The target was acyl carrier protein from Comamonadaceae.

Target sequence: MNSDLINLFAETFGISEDKLLPEATLESLGLDSLAVIEFLFQIEDKFGIQIPDQANPPRTLGEMVQLIEPLLPAAGKPAP

Starting antibody Fv, with its heavy (H:) and light (L:) chains each numbered sequentially: VH: EVQLVQSGAEVKKPGASVKVSCKASGGFSVMVTIHWVRQAPGQGLEWIGYIDPDDGGTTYRRKFQGRVTMTADTSTSTVYMELSSLRSEDTAVYYCARARAVYPRLRYWGQGTLVTVSS VL: DVQVTQSPSSLSASVGDRVTITCRSSQSLLDSKGRNLLSWYLHKPGKAPQLLIYEASNRLVGVPDRFSGSGSGTDFTLTISSLQPEDFATYYCQQGLSSSLTFGQGTKVEIK

Computed backbone of the complex, before any changes:
Amino acid sequence: MNSDLINLFAETFGISEDKLLPEATLESLGLDSLAVIEFLFQIEDKFGIQIPDQANPPRTLGEMVQLIEPLLPAAGKPAP
Amino acid sequence: EVQLVQSGAEVKKPGASVKVSCKASGGFSVMVTIHWVRQAPGQGLEWIGYIDPDDGGTTYRRKFQGRVTMTADTSTSTVYMELSSLRSEDTAVYYCARARAVYPRLRYWGQGTLVTVSS
Amino acid sequence: DVQVTQSPSSLSASVGDRVTITCRSSQSLLDSKGRNLLSWYLHKPGKAPQLLIYEASNRLVGVPDRFSGSGSGTDFTLTISSLQPEDFATYYCQQGLSSSLTFGQGTKVEIK
Repeated sequence: MNSDLINLFAETFGISEDKLLPEATLESLGLDSLAVIEFLFQIEDKFGIQIPDQANPPRTLGEMVQLIEPLLPAAGKPAP
Repeated sequence: EVQLVQSGAEVKKPGASVKVSCKASGGFSVMVTIHWVRQAPGQGLEWIGYIDPDDGGTTYRRKFQGRVTMTADTSTSTVYMELSSLRSEDTAVYYCARARAVYPRLRYWGQGTLVTVSS
Repeated sequence: DVQVTQSPSSLSASVGDRVTITCRSSQSLLDSKGRNLLSWYLHKPGKAPQLLIYEASNRLVGVPDRFSGSGSGTDFTLTISSLQPEDFATYYCQQGLSSSLTFGQGTKVEIK
């Protein structure tokens, strides 16, 4: 997973790095849907992107990362 | 990408009204507010107010209460600002700008619309 | 209403100079989450304003490293560490604590 996103996520919500698994549900990490949406909007300004409106918000940490990574500048994508 | 495209320049006489449009190409998006800011010649930026396009809710700077009306047309992704009882000091470039409703910063701006009020 | 006042109103500087602009708020801009709701904008004639700094110190992506914001509560500073030709513009601070946003009066940075 993209380390800059994970570090920002962990810092924003005060979550231990050992809990940050791709399969972890955002709910199990203590986040409601508003907190997830607010974080996505913070990402827009941090990385200078626009995240498309979602019919269904991401449910897991891995899904959230997969939503954001293709939109990042090339240096922020997972390894080539 | 977010683009805000405004209507063209207007020339008005004192006492008239002007209605400026601001279209969000690609749609509004969720949880946004559209703000209006003007700059008169030789002056700084002056905030006028905002509209929430989802519910039509508005907040206006007290100076403009009673003279400004903002509306939204979600079918065209366009907001409008109407300023009535125009005076020469209303001559300015009028900008629309978009913010996420949870963050009070104006990330994206329209190109500006010159409104000239002259007798 | 929350008022913000900039200093100076204008300044003359040369390329390479360090430039400092201050913004003072009539009340604290700290929100309940500890964020300083103060933004800085650059504005050039004939162009739309550009957001540079948000929440007092966060540079928007794409904004050069020579721009930095600092301060907390009521007193804030925008610093340009080494002025470049494209930096001659008018700079505005903006408070976002209240639903009615307020801009400072602006600081015009001119070529000496």

All structures and outcomes described here were predicted by computation and judged at the interface, not measured.

The first trial, L:V61Y, was predicted to be helpful. Valine at this CDR-L2 position had touched only F47 of the target (whose residues carry no prefix). Tyrosine spread across K46, F47, G48, P73 and A79, and its backbone hydrogen-bonded to that of D45. The wider coverage probably outweighed the loss of a backbone hydrogen bond from H:V30 to D53. This variant became the baseline.

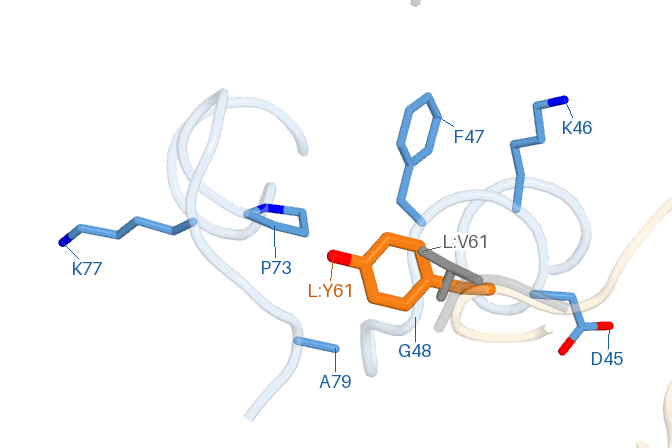
L:V61Y, with the old side chain in gray, the new one in orange, and target residues including D45, K46, F47 and P73 in blue. Each close-up shows one of several predicted models, with close polar atoms joined by dashes; some don't hold up in repeat predictions, and the text doesn't count them.

L:K33N, in CDR-L1, was predicted to be harmless but no improvement. The lysine's salt bridge with E38 disappeared, and asparagine found no lasting partner. Hydrogen bonds gained elsewhere, from the H:V30 backbone to D53 and from H:R98 to Q50, may have compensated. The baseline kept its lysine.

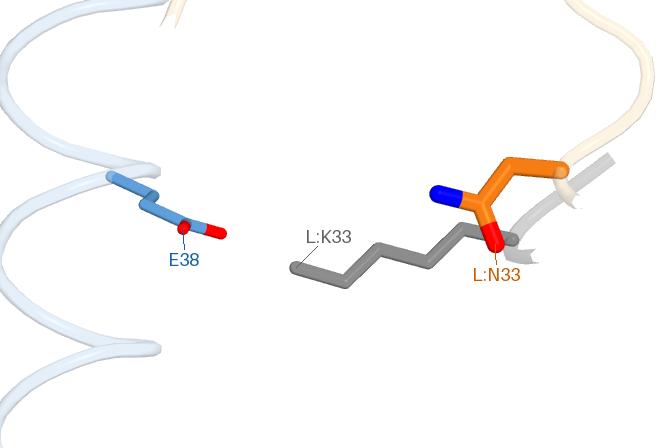
L:K33N beside target residue E38.

With H:S29G, in CDR-H1, affinity was expected to stay about the same. Serine had hydrogen-bonded to D53, whereas glycine only grazed it. That bond apparently contributed little, as is common when water can serve as a partner instead. Serine was retained.

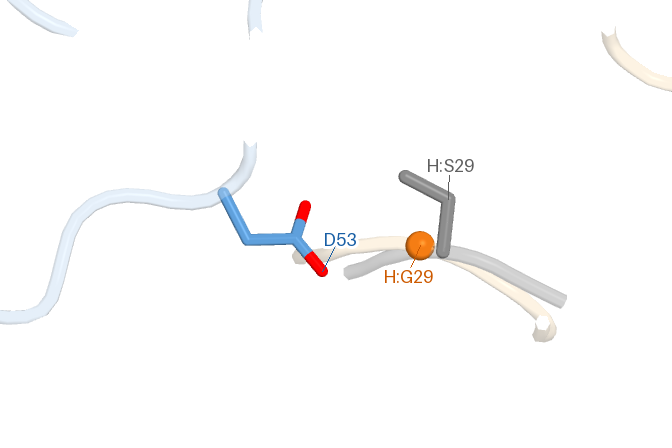
H:S29G beside target residue D53.

H:M31G, in the same loop, was predicted to be very harmful. Methionine had rested against I37 and F41, a hydrophobic patch on a target helix, and the glycine variant could not be placed reliably on the target. Removing the side chain probably uncovered the patch and may also have loosened the loop.

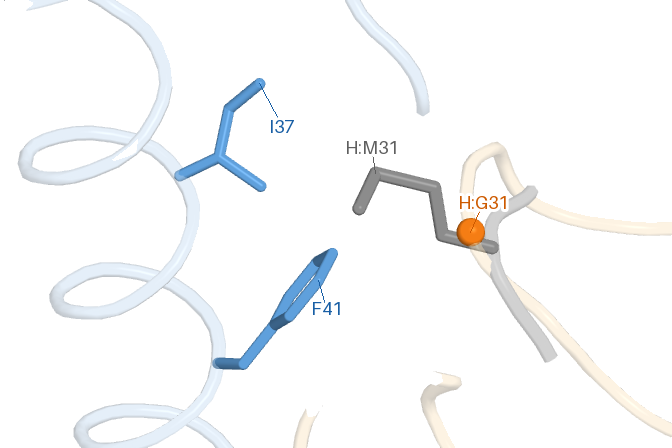
H:M31G with target residues I37 and F41.

The neighboring change H:V30W was expected to enhance affinity. Where valine had met only D53, tryptophan lay against F41, P52, D53 and Q54 and hydrogen-bonded to the backbone of I51, while its own backbone bonded to D53. H:R98, H:R100 and H:Y108 also gained hydrogen bonds to Q50. The indole seemed well suited here, offering a broad face for packing and an NH for the target loop's backbone. The change was carried forward.

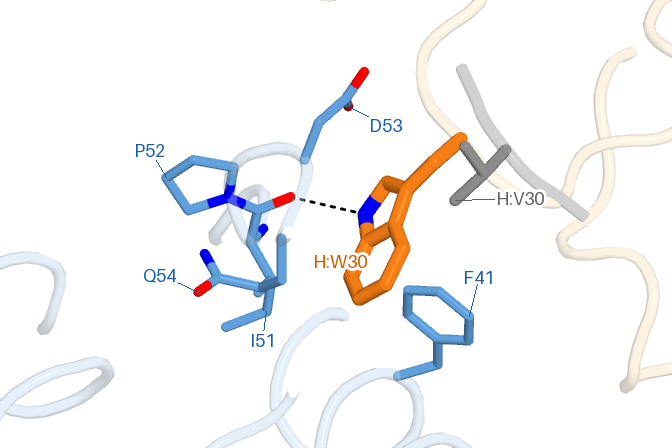
H:V30W among target residues F41, I51, P52, D53 and Q54.

A variant combining H:S29D, H:R105E and H:Y108R was predicted to bind far more weakly. In the baseline, H:S29 had hydrogen-bonded to D53, while in CDR-H3, H:R105 had formed a salt bridge with D45 and H:Y108 a hydrogen bond with Q50. No dependable binding geometry emerged for the variant. Repulsion between the new carboxylates and the target's aspartates was a plausible cause, although no single change could be blamed.

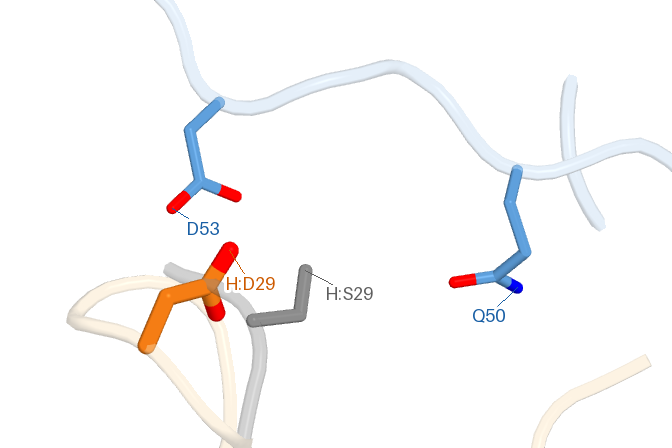
H:S29D near target residues Q50 and D53, with the variant laid onto the baseline's pose.

L:L60K, in CDR-L2, was expected to reduce affinity. Leucine had packed against D45, but lysine made no persistent contact despite its complementary charge. Q50 also lost its contacts with H:V2, H:R100 and H:Y108. A nearby acid did not guarantee a salt bridge, and the flexible lysine may have preferred solvent.

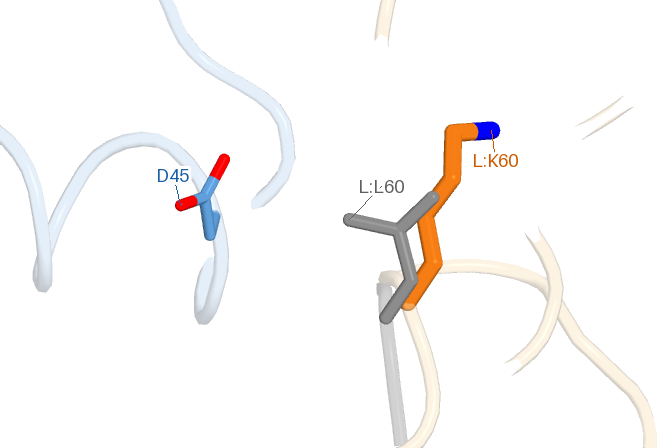
L:L60K beside target residue D45.

Together, H:M31I, H:V102N and L:L60R were predicted to be strongly harmful. All replaced nonpolar side chains that had lain against the target: H:M31 on I37 and F41, H:V102 of CDR-H3 on E38, and L:L60 on D45. The modelled complex was too uncertain to show new contacts, and this trial could not apportion the damage.

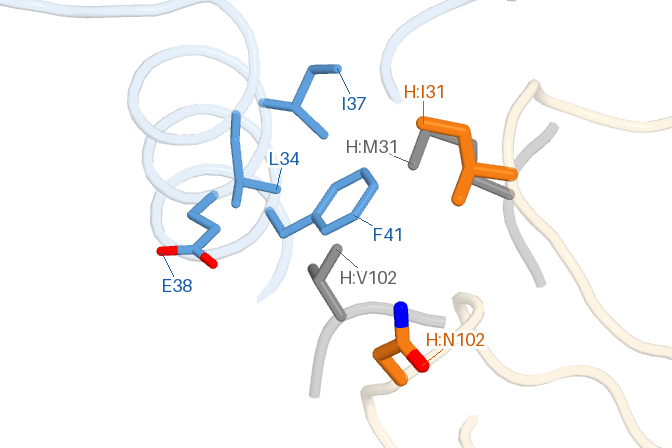
H:M31I and H:V102N with target residues L34, I37, E38 and F41.

On its own, H:V102N was expected to reduce affinity sharply. Asparagine failed to keep valine's contact with E38. H:W30 gained I37 but lost P52 and its hydrogen bond to I51, and H:R100 lost its bond to Q50. A small nonpolar residue here thus seemed to help seat both heavy-chain loops. This change alone could have explained much of the preceding result.

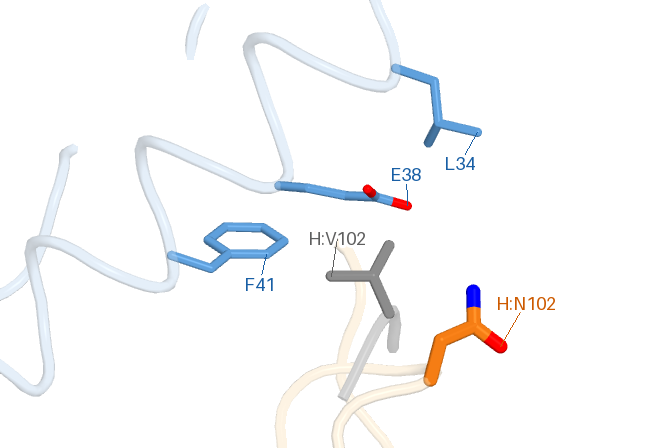
H:V102N with target residues L34, E38 and F41.

The L:Y61R variant was predicted to bind more weakly. Arginine still reached F47 and G48, but gave up tyrosine's packing against K46, P73, A79 and P80, along with the backbone hydrogen bond to D45. A long, charged side chain was apparently a poor substitute for a flat ring on this largely nonpolar surface.

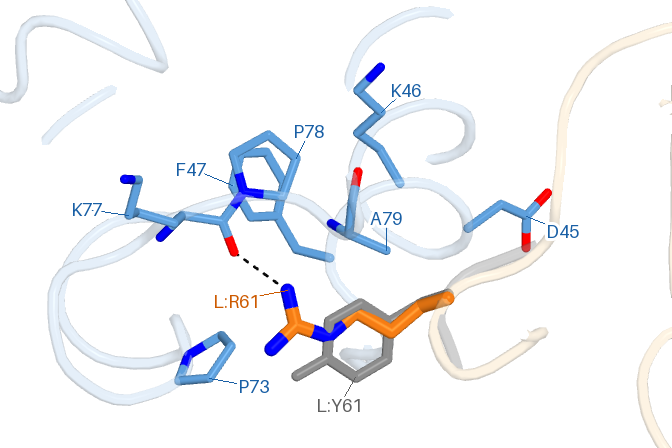
L:Y61R with target residues including D45, K46, F47, P73 and A79.

The next trial joined H:M31L, H:Y103F and H:R107N, and the variant was predicted to bind more tightly. Leucine preserved methionine's contacts with I37 and F41. In CDR-H3, phenylalanine stayed against E38, F41 and Q42 without tyrosine's hydrogen bond to the E38 backbone, and asparagine replaced a salt bridge to D45 with a hydrogen bond. H:W30 reached I37, while H:R105 and L:E55 gained hydrogen bonds to Q42. A closer fit along the helix may have explained the gain, but the credit belonged to the set. All three changes entered the baseline.

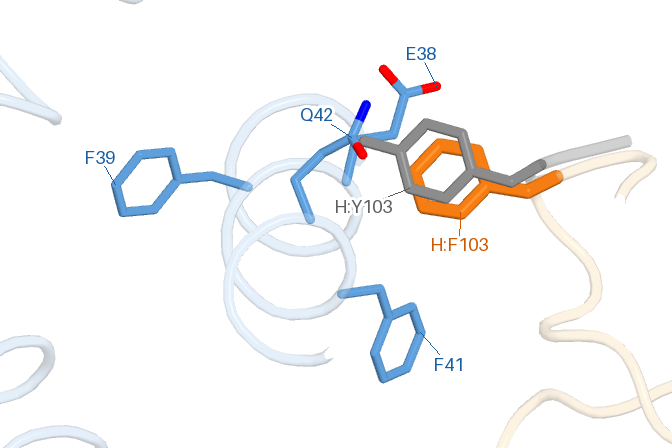
H:Y103F with target residues E38, F39, F41 and Q42.

Combining H:R100F, H:Y108L and L:Y61W was expected to reduce affinity greatly. H:R100 in CDR-H3 had packed against F41, paired with E44 and, like H:Y108, hydrogen-bonded to Q50. Their nonpolar replacements could not supply those polar bonds, and tryptophan may have fitted poorly where L:Y61 had lain by F47 and P73. With no trustworthy model of the complex, these possibilities remained unresolved.

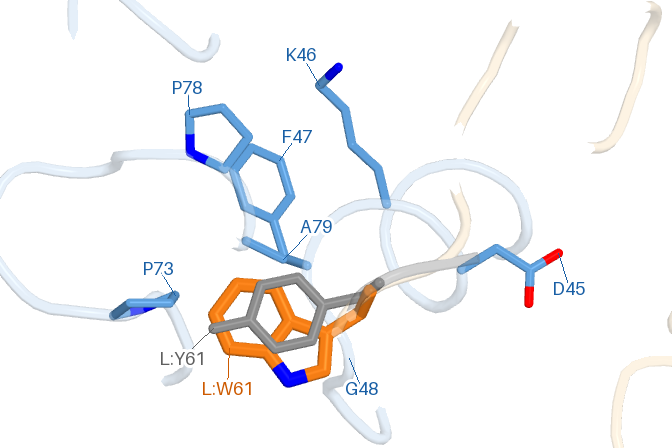
L:Y61W with target residues including D45, K46, F47, G48 and P73.

H:F103W was predicted to be very harmful. Tryptophan touched E38, F41 and Q42, just as phenylalanine had. However, Q42 lost its hydrogen bonds to H:R105 and L:E55, and H:W30 lost I37, while H:V102 gained F41. The larger ring may have displaced its neighbors, though the contacts did not fully explain so large a penalty.

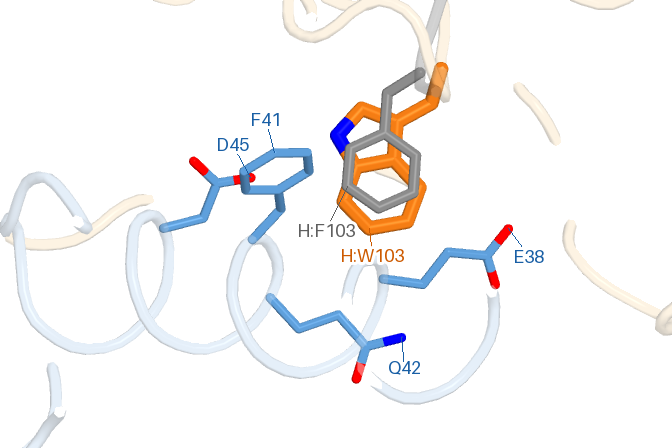
H:F103W with target residues E38, F41, Q42 and D45.

Restoring the starting residue through L:Y61V gave a variant predicted to bind more weakly. Valine held F47 and G48 but lost K46, P73 and the backbone bond to D45. Elsewhere, H:V2 no longer packed against Q50, and H:R100 no longer bonded to it. The reach of the tyrosine ring seemed to matter even after the heavy chain had changed.

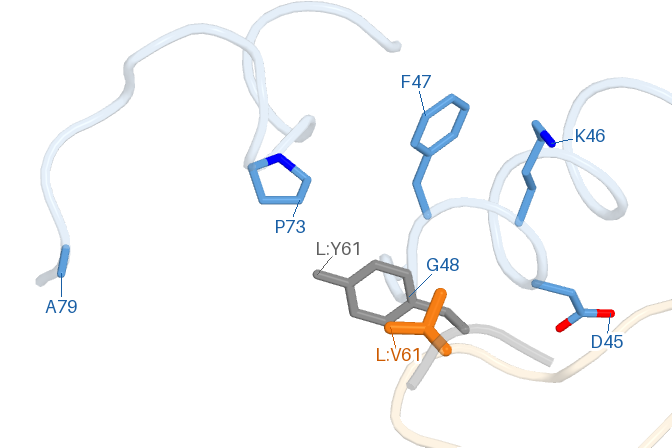
L:Y61V with target residues D45, K46, F47, G48, P73 and A79.

H:F103I was expected to reduce affinity. Isoleucine kept E38 and F41 but fell short of Q42, which also lost its hydrogen bonds to H:R105 and L:E55, and H:V102 came away from E38. The shorter, branched side chain probably filled this site less well than a phenyl ring, though it cost less than tryptophan had.

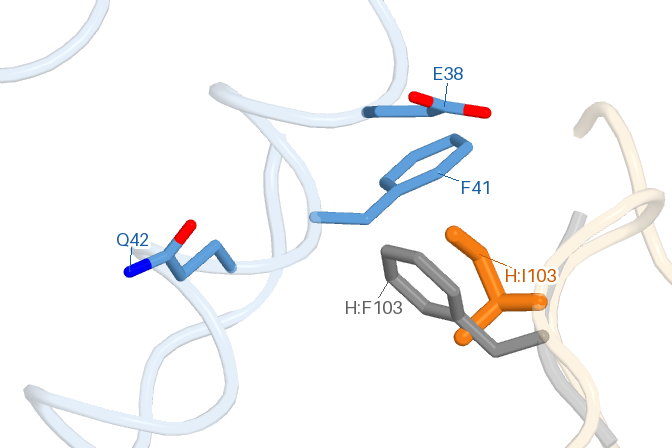
H:F103I with target residues E38, F41 and Q42.

The best design in the series carried H:V30W, H:M31L, H:Y103F, H:R107N and L:V61Y. Its interface was modelled with confidence, and it was predicted to bind far more tightly than the starting antibody.

Final sequence: VH: EVQLVQSGAEVKKPGASVKVSCKASGGFSWLVTIHWVRQAPGQGLEWIGYIDPDDGGTTYRRKFQGRVTMTADTSTSTVYMELSSLRSEDTAVYYCARARAVFPRLNYWGQGTLVTVSS VL: DVQVTQSPSSLSASVGDRVTITCRSSQSLLDSKGRNLLSWYLHKPGKAPQLLIYEASNRLYGVPDRFSGSGSGTDFTLTISSLQPEDFATYYCQQGLSSSLTFGQGTKVEIK

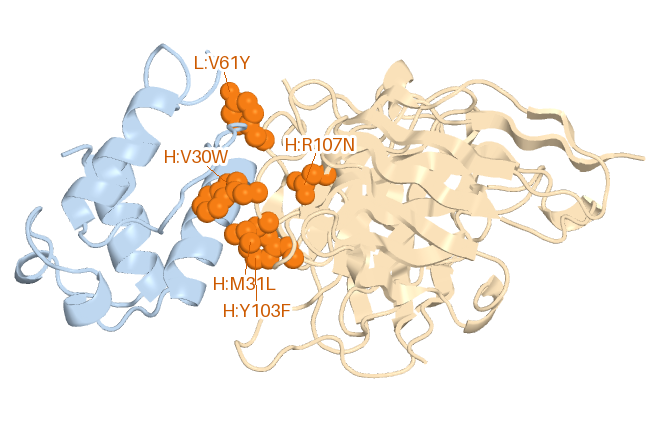
The whole final complex, with the target in pale blue, the binder in pale orange and the side chains that differ from the start as orange spheres.

Overall, the predictions favored a binder that covered the helix around F41 with well-sized nonpolar side chains: leucine or methionine at H:31, valine at H:102 and a single aromatic ring at H:103. They also favored aromatic residues that extended the contact onto target loops, with tryptophan at H:30 along I51 to Q54 and tyrosine at L:61 across F47, G48 and P73. Around these, the best design supplied polar partners, notably H:R100 for E44 and Q50, H:R105 for Q42 and D45, and H:N107 for D45, although none was varied alone. The polar contacts of H:S29 and L:K33 appeared individually dispensable.

The predictions argued against glycine at H:31, asparagine at H:102, tryptophan or isoleucine at H:103, valine or arginine at L:61 and, less certainly, acidic residues facing D45 and D53. Acidic as the target was, they also disfavored trading established packing for positive charge, as at L:60 and L:61.